An arginine on a beta strand, flanked by a patch of hydrophobic side chains, marked this site on the Rhodococcus serine/threonine-protein kinase RsbW. All structures and binding changes described here were computed predictions, not measurements.

Target sequence: MEIGSGEPRTITALRVEPVLEHVSIIRAVARMLADRCGFALDEIAEVTDAIDEVGAMLIDVASFGSPLHCSFVEMGSALFVTSTVTSHRGIARHPGARWRVLEALTDRLLITDLLGESEGEREVVVGFVKHRHGFI

Starting nanobody, numbered sequentially along the chain: EVQLLESGGGEVQPGGSLRLSCAASGFTVGDSYMSWYRQAPGKQREWVSVIWPEGATLYAESVKGRFTISRDNAKNTLYLQMSSLRAEDTAVYYCAKQSVGGGEEPDYWGQGTLVTVKP

In silico complex, binder last:
């Protein structure tokens, strides 16, 4: 049985439109949550920059009318951020410039899509984690 | 050598529960992304759930609230607790290991275990 060191604690979840103006709301929430969780200023900047990159990526592939869902989970010294949209285009599985920027900003990254219930429909998922490094 | 062996599949009535296990060897489960996938008759294999090395979990929308992925690092075993099962959950379930996250297919797959939810 898994032992509960670093058990997840959902902090908040947002549902917005996949547009730049609404990504800025997610960014503001992320800044506040990371600060409250004790992340250093450079770590907060990296989290908020990652949110901008994830937002741009998801806006590019979101189907007309899709919401953008974003959730924040604290897990030990880590902040886990997961964002999703519905897409008929899916997301490229090959590394690109945006992928590499996200890898540089985050400690772990997951980008994938899932088959939806309708033909051609997918749920695109982007998750990342950022660890708090306050003591070394 | 990496090996994944699923077990715990079987027949169950709608609304029932099953717990799938995946015994892993050749690597440490806690250091990898570990996933469950499933393949229903006539459909493509689809992702069900993942547990990150940090312990965070994600689920396909179709199983949220009904399935729970977990692991036991001391036994090097991945689990999928399935409850409130529906006919649509009938599939072969696969345990999978990814060394690298994001966009890429799993590195290694188990042989699968069949779950049948009777009408």
């Amino acid at each position: 049985m898994e032992i509960g060191s670093g058990e997840p604690r959902t902090i908040t979840a947002l549902r917005v439109e996949p547009v730049l103006e609404h990504v800025s709301i997610i960014r503001a929430v992320a800044r506040m949550l990371a600060d409250r969780c004790g992340f250093a200023l450079d770590e907060i900047a990296e989290v908020t920059d990652a949110i901008d990159e994830v937002g741009a990526m998801l806006i590019d592939v979101a189907s007309f009318g899709s919401p953008l869902h974003c959730s924040f989970v604290e897990m030990g010294s880590a902040l886990f951020v997961t964002s999703t949209v519905t897409s008929h285009r899916g997301i490229a599985r090959h590394p690109g410039a945006r992928w590499r920027v996200l890898e540089a900003l985050t400690d772990r990254l997951l980008i994938t899509d899932l088959l939806g219930e309708s033909e051609g429909e997918r749920e695109v998922v982007v998750g990342f984690v950022k660890h708090r490094h306050g003591f070394i | 050598e990496v090996q994944l062996l699923e077990s715990g599949g079987g027949e169950v009535q709608p609304g029932g529960s099953l717990r799938l296990s995946c015994a892993a060897s050749g690597f440490t489960v806690g250091d990898s992304y570990m996933s469950w996938y499933r393949q229903a008759p006539g459909k493509q294999r689809e992702w069900v759930s993942v547990i990150w090395p940090e312990g965070a979990t994600l689920y396909a929308e179709s199983v949220k609230g009904r399935f729970t992925i977990s692991r036991d690092n001391a036994k090097n075993t991945l689990y999928l607790q399935m409850s409130s099962l529906r006919a649509e959950d009938t599939a072969v379930y696969y345990c999978a290991k990814q060394s690298v996250g994001g966009g890429e297919e799993p590195d290694y797959w188990g042989q699968g275990t069949l779950v049948t939810v009777k009408p």

That arginine, target Arg108, formed a salt bridge with binder Glu54 and lay against Trp52 and Pro53, all in CDR2. In CDR1, Tyr33 hydrogen-bonded to the backbone of target Leu109. Each step altered the baseline, meaning the best binder so far, and was compared with it.

The first step changed proline 53 to glutamine and glutamate 54 to asparagine, which seemed to leave predicted affinity far lower. No reliable pose emerged. Glu54 had paired with target Arg108 and hydrogen-bonded to His131, so losing its charge was a plausible cause, though it was not tested alone.

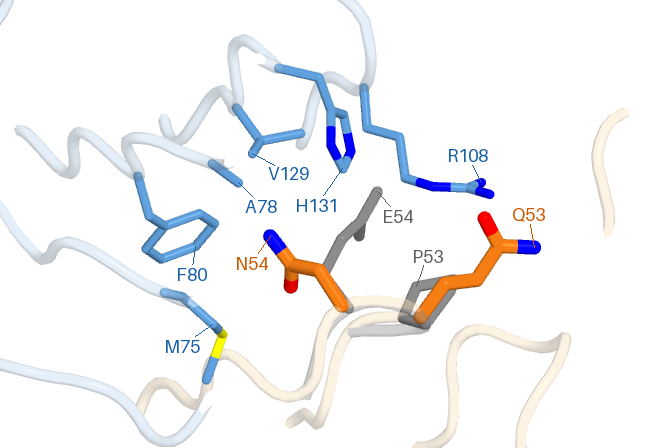
Proline 53 to glutamine and glutamate 54 to asparagine, overlaid on the earlier pose near target Arg108 and His131, with old side chains gray, new ones orange and target residues blue. Here and below, any dashes link polar atoms that lie close in one sampled model; some don't hold up in repeat predictions, and the text doesn't count them.

For the tryptophan 52 to phenylalanine variant, modelled affinity fell. The indole had covered target Phe80, Arg108, Leu110 and the strand from Gly127 to Val129. The smaller ring may have fitted that surface poorly, but its placement was too uncertain to tell.

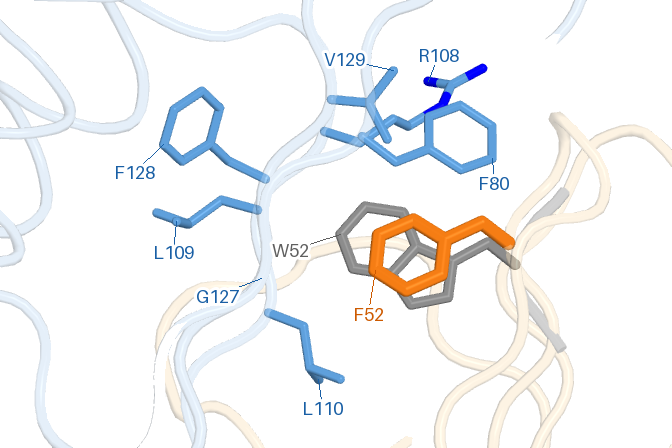
Tryptophan 52 to phenylalanine, beside target Phe80, Arg108 and Leu110.

In the glycine 102 to tyrosine variant, the predicted interaction was strengthened. This CDR3 glycine had only grazed the target. Tyrosine lay against target Pro95, Trp99, Leu109 and Ile111 and hydrogen-bonded to helical Glu103, a mixed surface that probably suited a ring with a polar tip. It became the baseline.

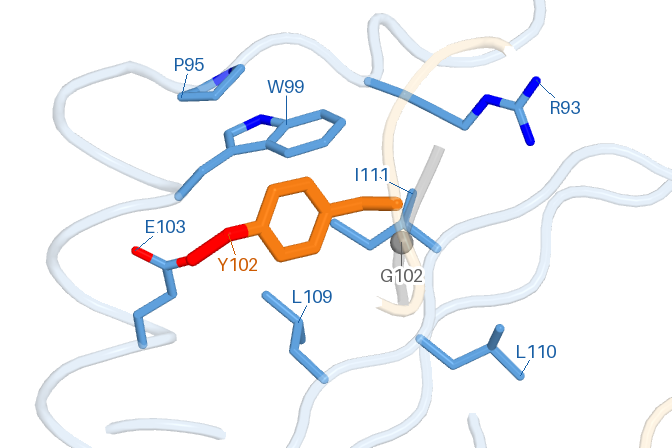
Glycine 102 to tyrosine, among target Pro95, Trp99, Glu103 and Ile111.

Changing tyrosine 33 to phenylalanine, glutamate 54 to glutamine and leucine 58 to phenylalanine appeared to leave computed affinity much lower. The complex could not be modelled confidently. The hydroxyl that bonded to target Leu109 and the charge facing Arg108 were both gone, while position 58 grew bulkier near target Thr82. Any of these could have contributed.

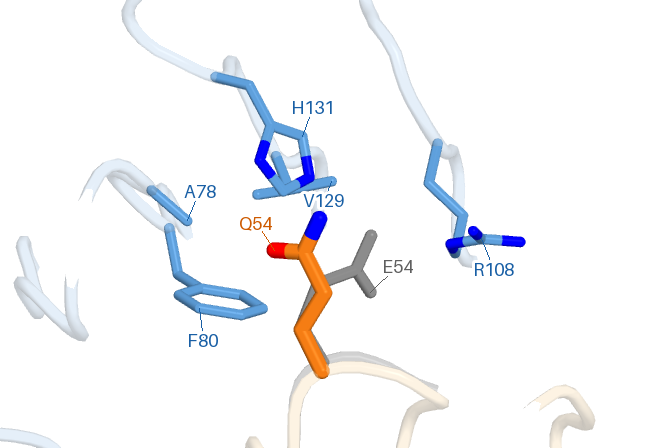
Glutamate 54 to glutamine, overlaid on the earlier pose near target Arg108 and His131.

With tyrosine 33 to tryptophan and glycine 101 to threonine, predicted affinity dropped. Both old residues had hydrogen-bonded to the backbone of target Leu109, and neither replacement did, although Thr101 kept a backbone bond to target Ile111. Binder Tyr102 also lost its bond to target Glu103, suggesting a less well seated CDR3.

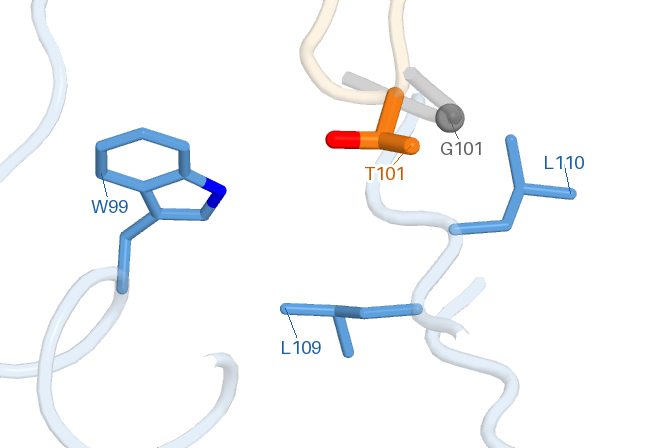
Glycine 101 to threonine, near target Trp99, Leu109 and Leu110.

The next step took glycine 55 to glutamate and alanine 56 to valine, and the modelled interaction was weakened. These small CDR2 residues had sat by target Met75 and Phe80, respectively. A charge or a branched side chain may have been awkward there, but there was no dependable pose to check.

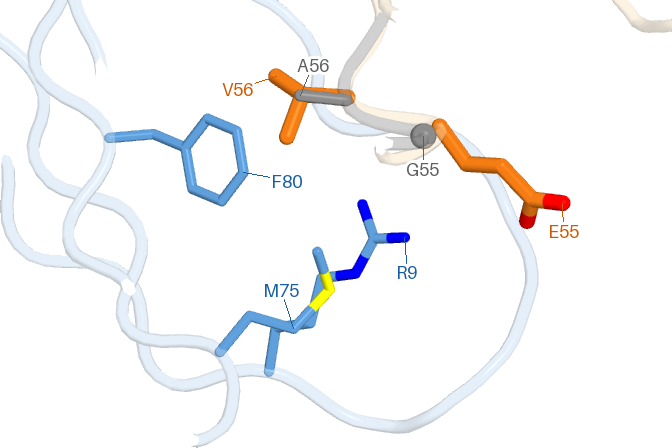
Glycine 55 to glutamate and alanine 56 to valine, by target Arg9, Met75 and Phe80.

Taking glutamate 104 to tyrosine and glutamate 105 to glycine seemed to leave predicted affinity higher. Position 104 traded contact with target His94 for Trp99 and Ile111, natural partners for an aromatic ring. Glu105 had made no lasting contact, while Gly105 brushed target Ile111 and Leu114. The pose shifted, and binder Trp47 left target Leu114. Either substitution could have helped, and both were carried forward.

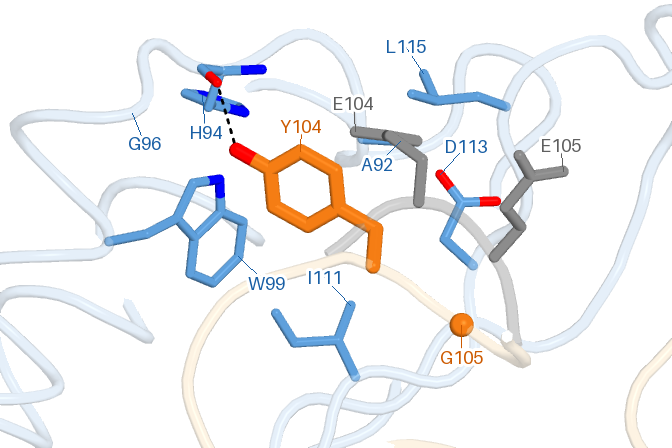
Glutamate 104 to tyrosine and glutamate 105 to glycine near target His94, Trp99 and Ile111, with the old binder overlaid on the new pose.

For the glycine 101 to proline variant, computed affinity fell sharply. Glycine had by now only skimmed target Glu103, whereas proline met Leu109 and made a backbone bond to Ile111. Binder Tyr102 lost its packing against target Glu103, but the contacts hardly explained so large a drop. Proline's rigid backbone may have strained the loop.

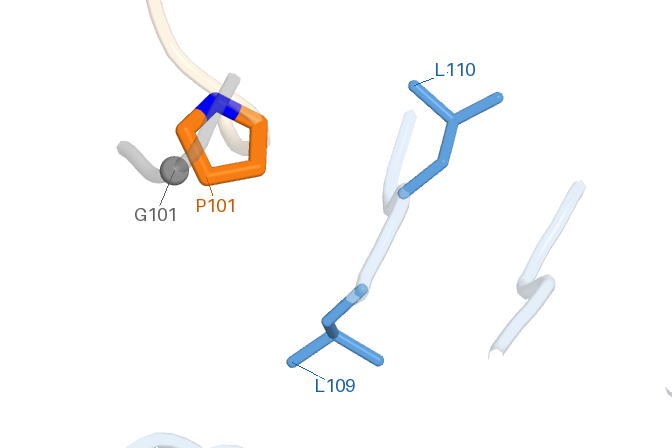
Glycine 101 to proline near target Leu109 and Leu110, with the old binder overlaid on the new pose.

With tryptophan 52 to leucine and tyrosine 104 to threonine, the predicted interaction was roughly preserved. Leu52 retained only target Arg108, and Thr104 had no consistent partner. The binder shifted, bringing its Glu54 onto target Val129 and its Ala56 onto Met75, which perhaps compensated. The baseline was kept.

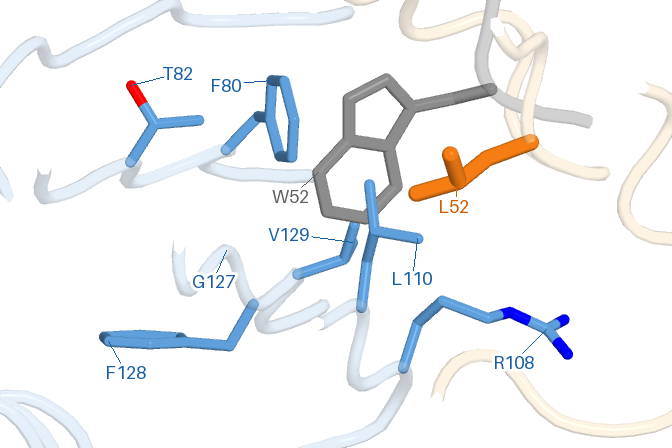
Tryptophan 52 to leucine, facing target Phe80, Arg108 and Val129.

Changing tryptophan 52 to arginine appeared to leave modelled affinity far lower. No trustworthy pose was found. Unlike leucine or phenylalanine, arginine brought a positive charge to a largely hydrophobic patch beside target Arg108, a likely mismatch.

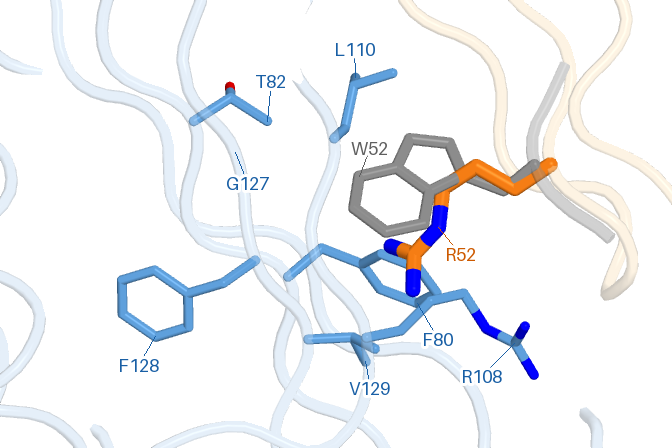
Tryptophan 52 to arginine, overlaid on the earlier pose by target Phe80, Arg108 and Leu110.

For the step combining glutamate 54 to isoleucine, tyrosine 102 to histidine and glycine 103 to methionine, predicted affinity fell steeply. The binder's placement became uncertain. Isoleucine could not form the salt bridge to target Arg108, echoing the earlier losses at position 54, although the CDR3 substitutions may have shared the blame.

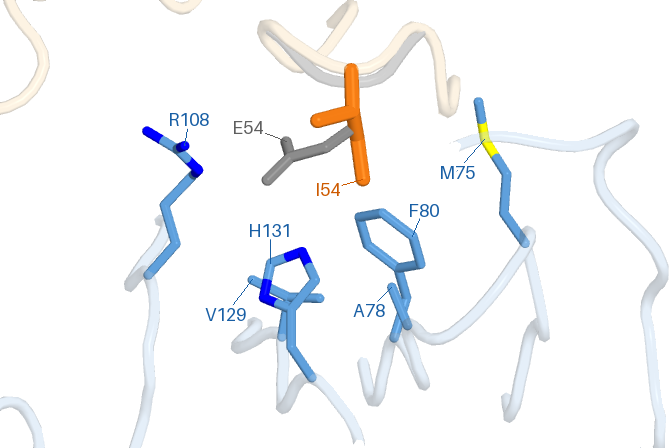
Glutamate 54 to isoleucine, overlaid on the earlier pose by target Phe80, Arg108 and His131.

In the variant with tyrosine 33 to isoleucine and leucine 58 to lysine, the computed interaction was greatly weakened. Ile33 lost the tyrosine's hold on target Arg108 through Leu110, and position 58 moved from target Thr82 to Val125. In the shifted pose, binder Trp52 slid off target Arg108, Gly127 and Phe128, so the damage apparently spread beyond the substituted positions.

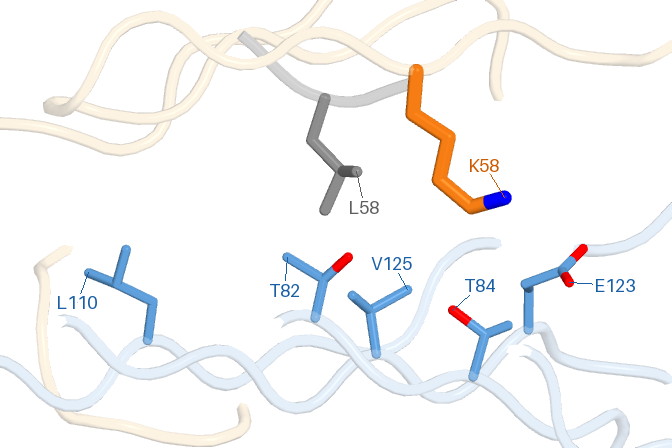
Leucine 58 to lysine, near target Thr82, Glu123 and Val125.

Proline 53 to glutamine with glycine 55 to isoleucine seemed to leave predicted affinity about where it was. Gln53 added target Phe80 and Val129 to its Arg108 contact, and Ile55 reached target Arg9, Val73, Met75 and Phe80. However, the pose moved and binder Trp52 and Glu54 came off Phe80, possibly cancelling the gains. Neither substitution was kept, but the tolerance of Gln53 pointed toward Asn54 as the first step's problem.

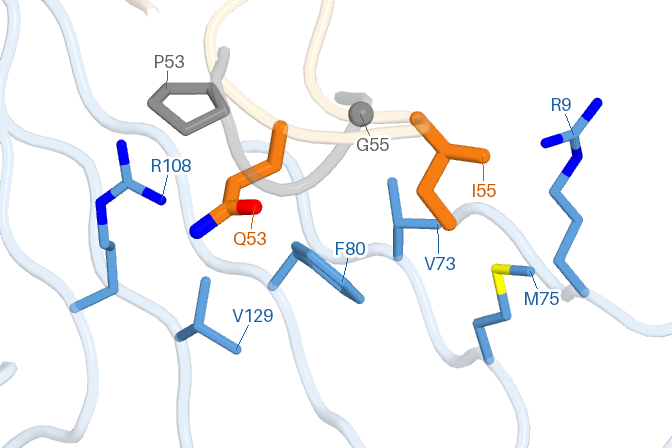
Proline 53 to glutamine and glycine 55 to isoleucine near target Val73, Phe80 and Arg108, with the old binder overlaid on the new pose.

For glycine 103 to leucine, modelled affinity stayed about level. Leucine reached target Trp99 where glycine had had no regular partner, while binder Tyr33 lost contact with target Arg108. The added packing brought no evident net benefit, and the baseline stood.

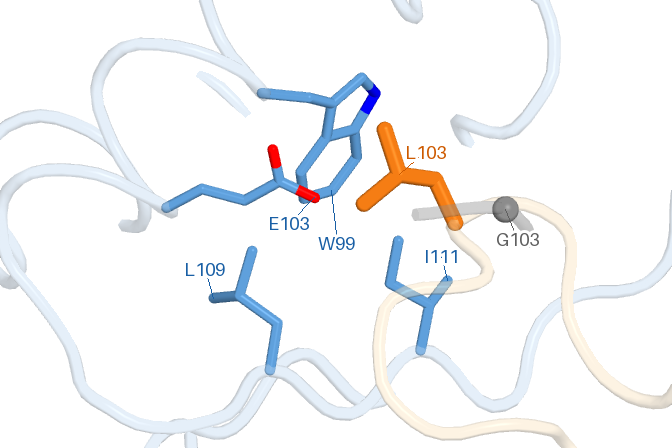
Glycine 103 to leucine, beside target Trp99 and Ile111.

With alanine 56 to asparagine, tyrosine 102 to glycine and tyrosine 104 to glycine, the predicted interaction was strengthened. Asn56 stayed on target Phe80, the glycines gave up the tyrosines' packing against target Glu103, Trp99 and Ile111, and framework Gln44 gained a bond to the backbone of target Glu119. These contacts did not readily explain the gain, though Tyr102's earlier benefit may have depended on its surroundings. All three substitutions entered the baseline.

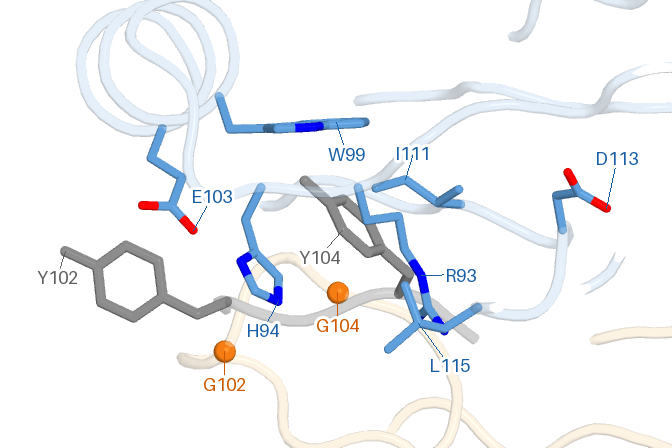
Tyrosines 102 and 104 to glycine, near target Arg93, Trp99, Glu103 and Ile111.

Changing tyrosine 33 to threonine and asparagine 56 to leucine appeared to leave computed affinity higher. Leu56 extended from target Phe80 to Pro8 and Val73, a good chemical match for an aliphatic side chain. Thr33 gave up the bond to target Leu109. Elsewhere, binder Gln98 gained contact with target Leu110 and a bond to Ile111's backbone, and framework Tyr37 moved from target Leu114 to Thr112. The pair was carried forward, with the credit unresolved.

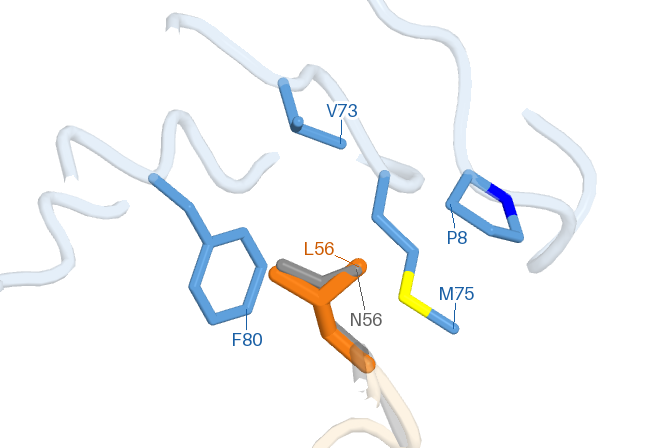
Asparagine 56 to leucine, among target Pro8, Val73 and Phe80.

For threonine 33 to phenylalanine, glycine 104 to serine and proline 106 to arginine, predicted affinity held roughly steady. Phe33 restored packing along target Arg108 to Leu110 in a shifted pose. Meanwhile, position 104 lost its backbone bond to target Ile111, and position 106 left target Leu114. This looked like an even trade and was not adopted.

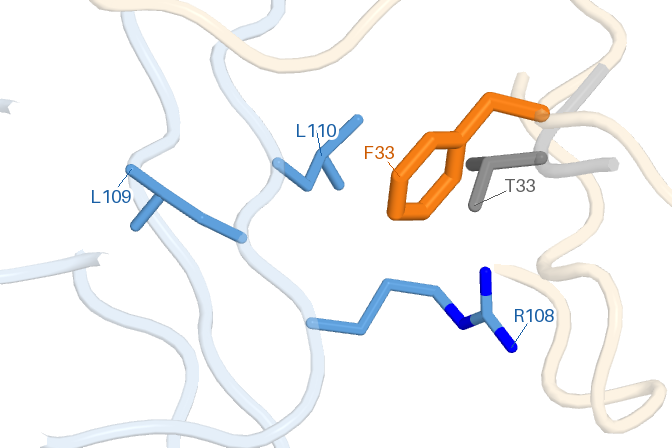
Threonine 33 to phenylalanine, alongside target Arg108, Leu109 and Leu110.

In the variant with glycine 55 to threonine, leucine 56 to isoleucine and glycine 104 to asparagine, the modelled interaction was weakened. Thr55 made only glancing contact, and Ile56 kept target Val73 and Phe80 but missed Pro8. Binder residues 98 and 104 both lost their bonds to target Ile111's backbone, so either loop could have been responsible.

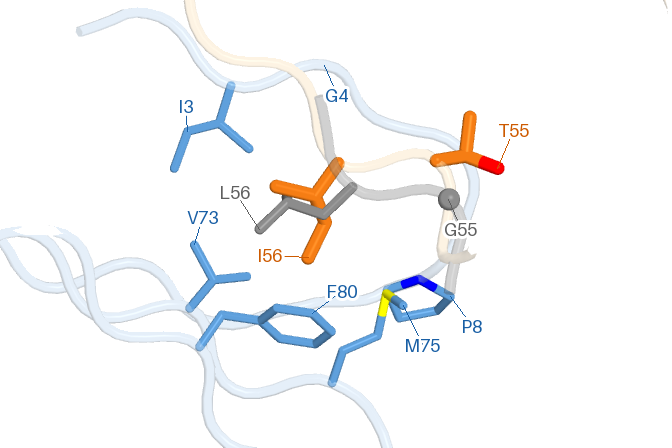
Glycine 55 to threonine and leucine 56 to isoleucine, near target Pro8, Val73, Met75 and Phe80.

The best design overall was therefore the baseline that introduced Thr33 and Leu56. It also differed from the start by Gly104 and Gly105, and was predicted to bind far better, with a confidently modelled interface.

Its sequence: EVQLLESGGGEVQPGGSLRLSCAASGFTVGDSTMSWYRQAPGKQREWVSVIWPEGLTLYAESVKGRFTISRDNAKNTLYLQMSSLRAEDTAVYYCAKQSVGGGGGPDYWGQGTLVTVKP

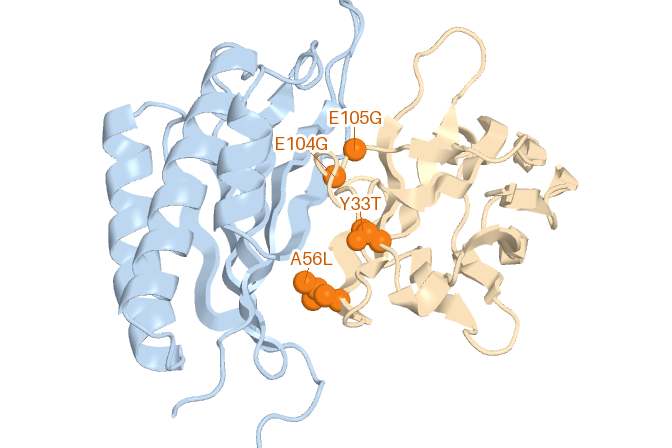
The whole final complex, with the target pale blue, the binder pale orange and side chains differing from the start shown as orange spheres.

Taken together, the predictions favored a CDR2 that covered the target's hydrophobic strands and offered an acid to Arg108. Binder Glu54 supplied that charge and a hydrogen bond to target His131, and every variant lacking it fared far worse, though always with other substitutions present. Position 52 did well as tryptophan, spread over target Phe80, Leu110 and Val129. Leucine was tolerated there in one combination, but phenylalanine alone was not. Binder Leu56 suited the patch at target Pro8, Val73 and Phe80, and Leu58 rested on target Thr82.

In CDR3, the predictions ultimately favored a glycine-rich loop, with Gln98 and Gly104 bonding to the backbone of target Ile111 and Pro106 lying against target Leu114. Aromatic rings at binder positions 33, 102 and 104 were dispensable in the right combinations. The clearest things to avoid were arginine at 52 and proline at 101, followed by an uncharged residue at 54, and extra packing brought no predicted gain in several steps where it displaced existing contacts.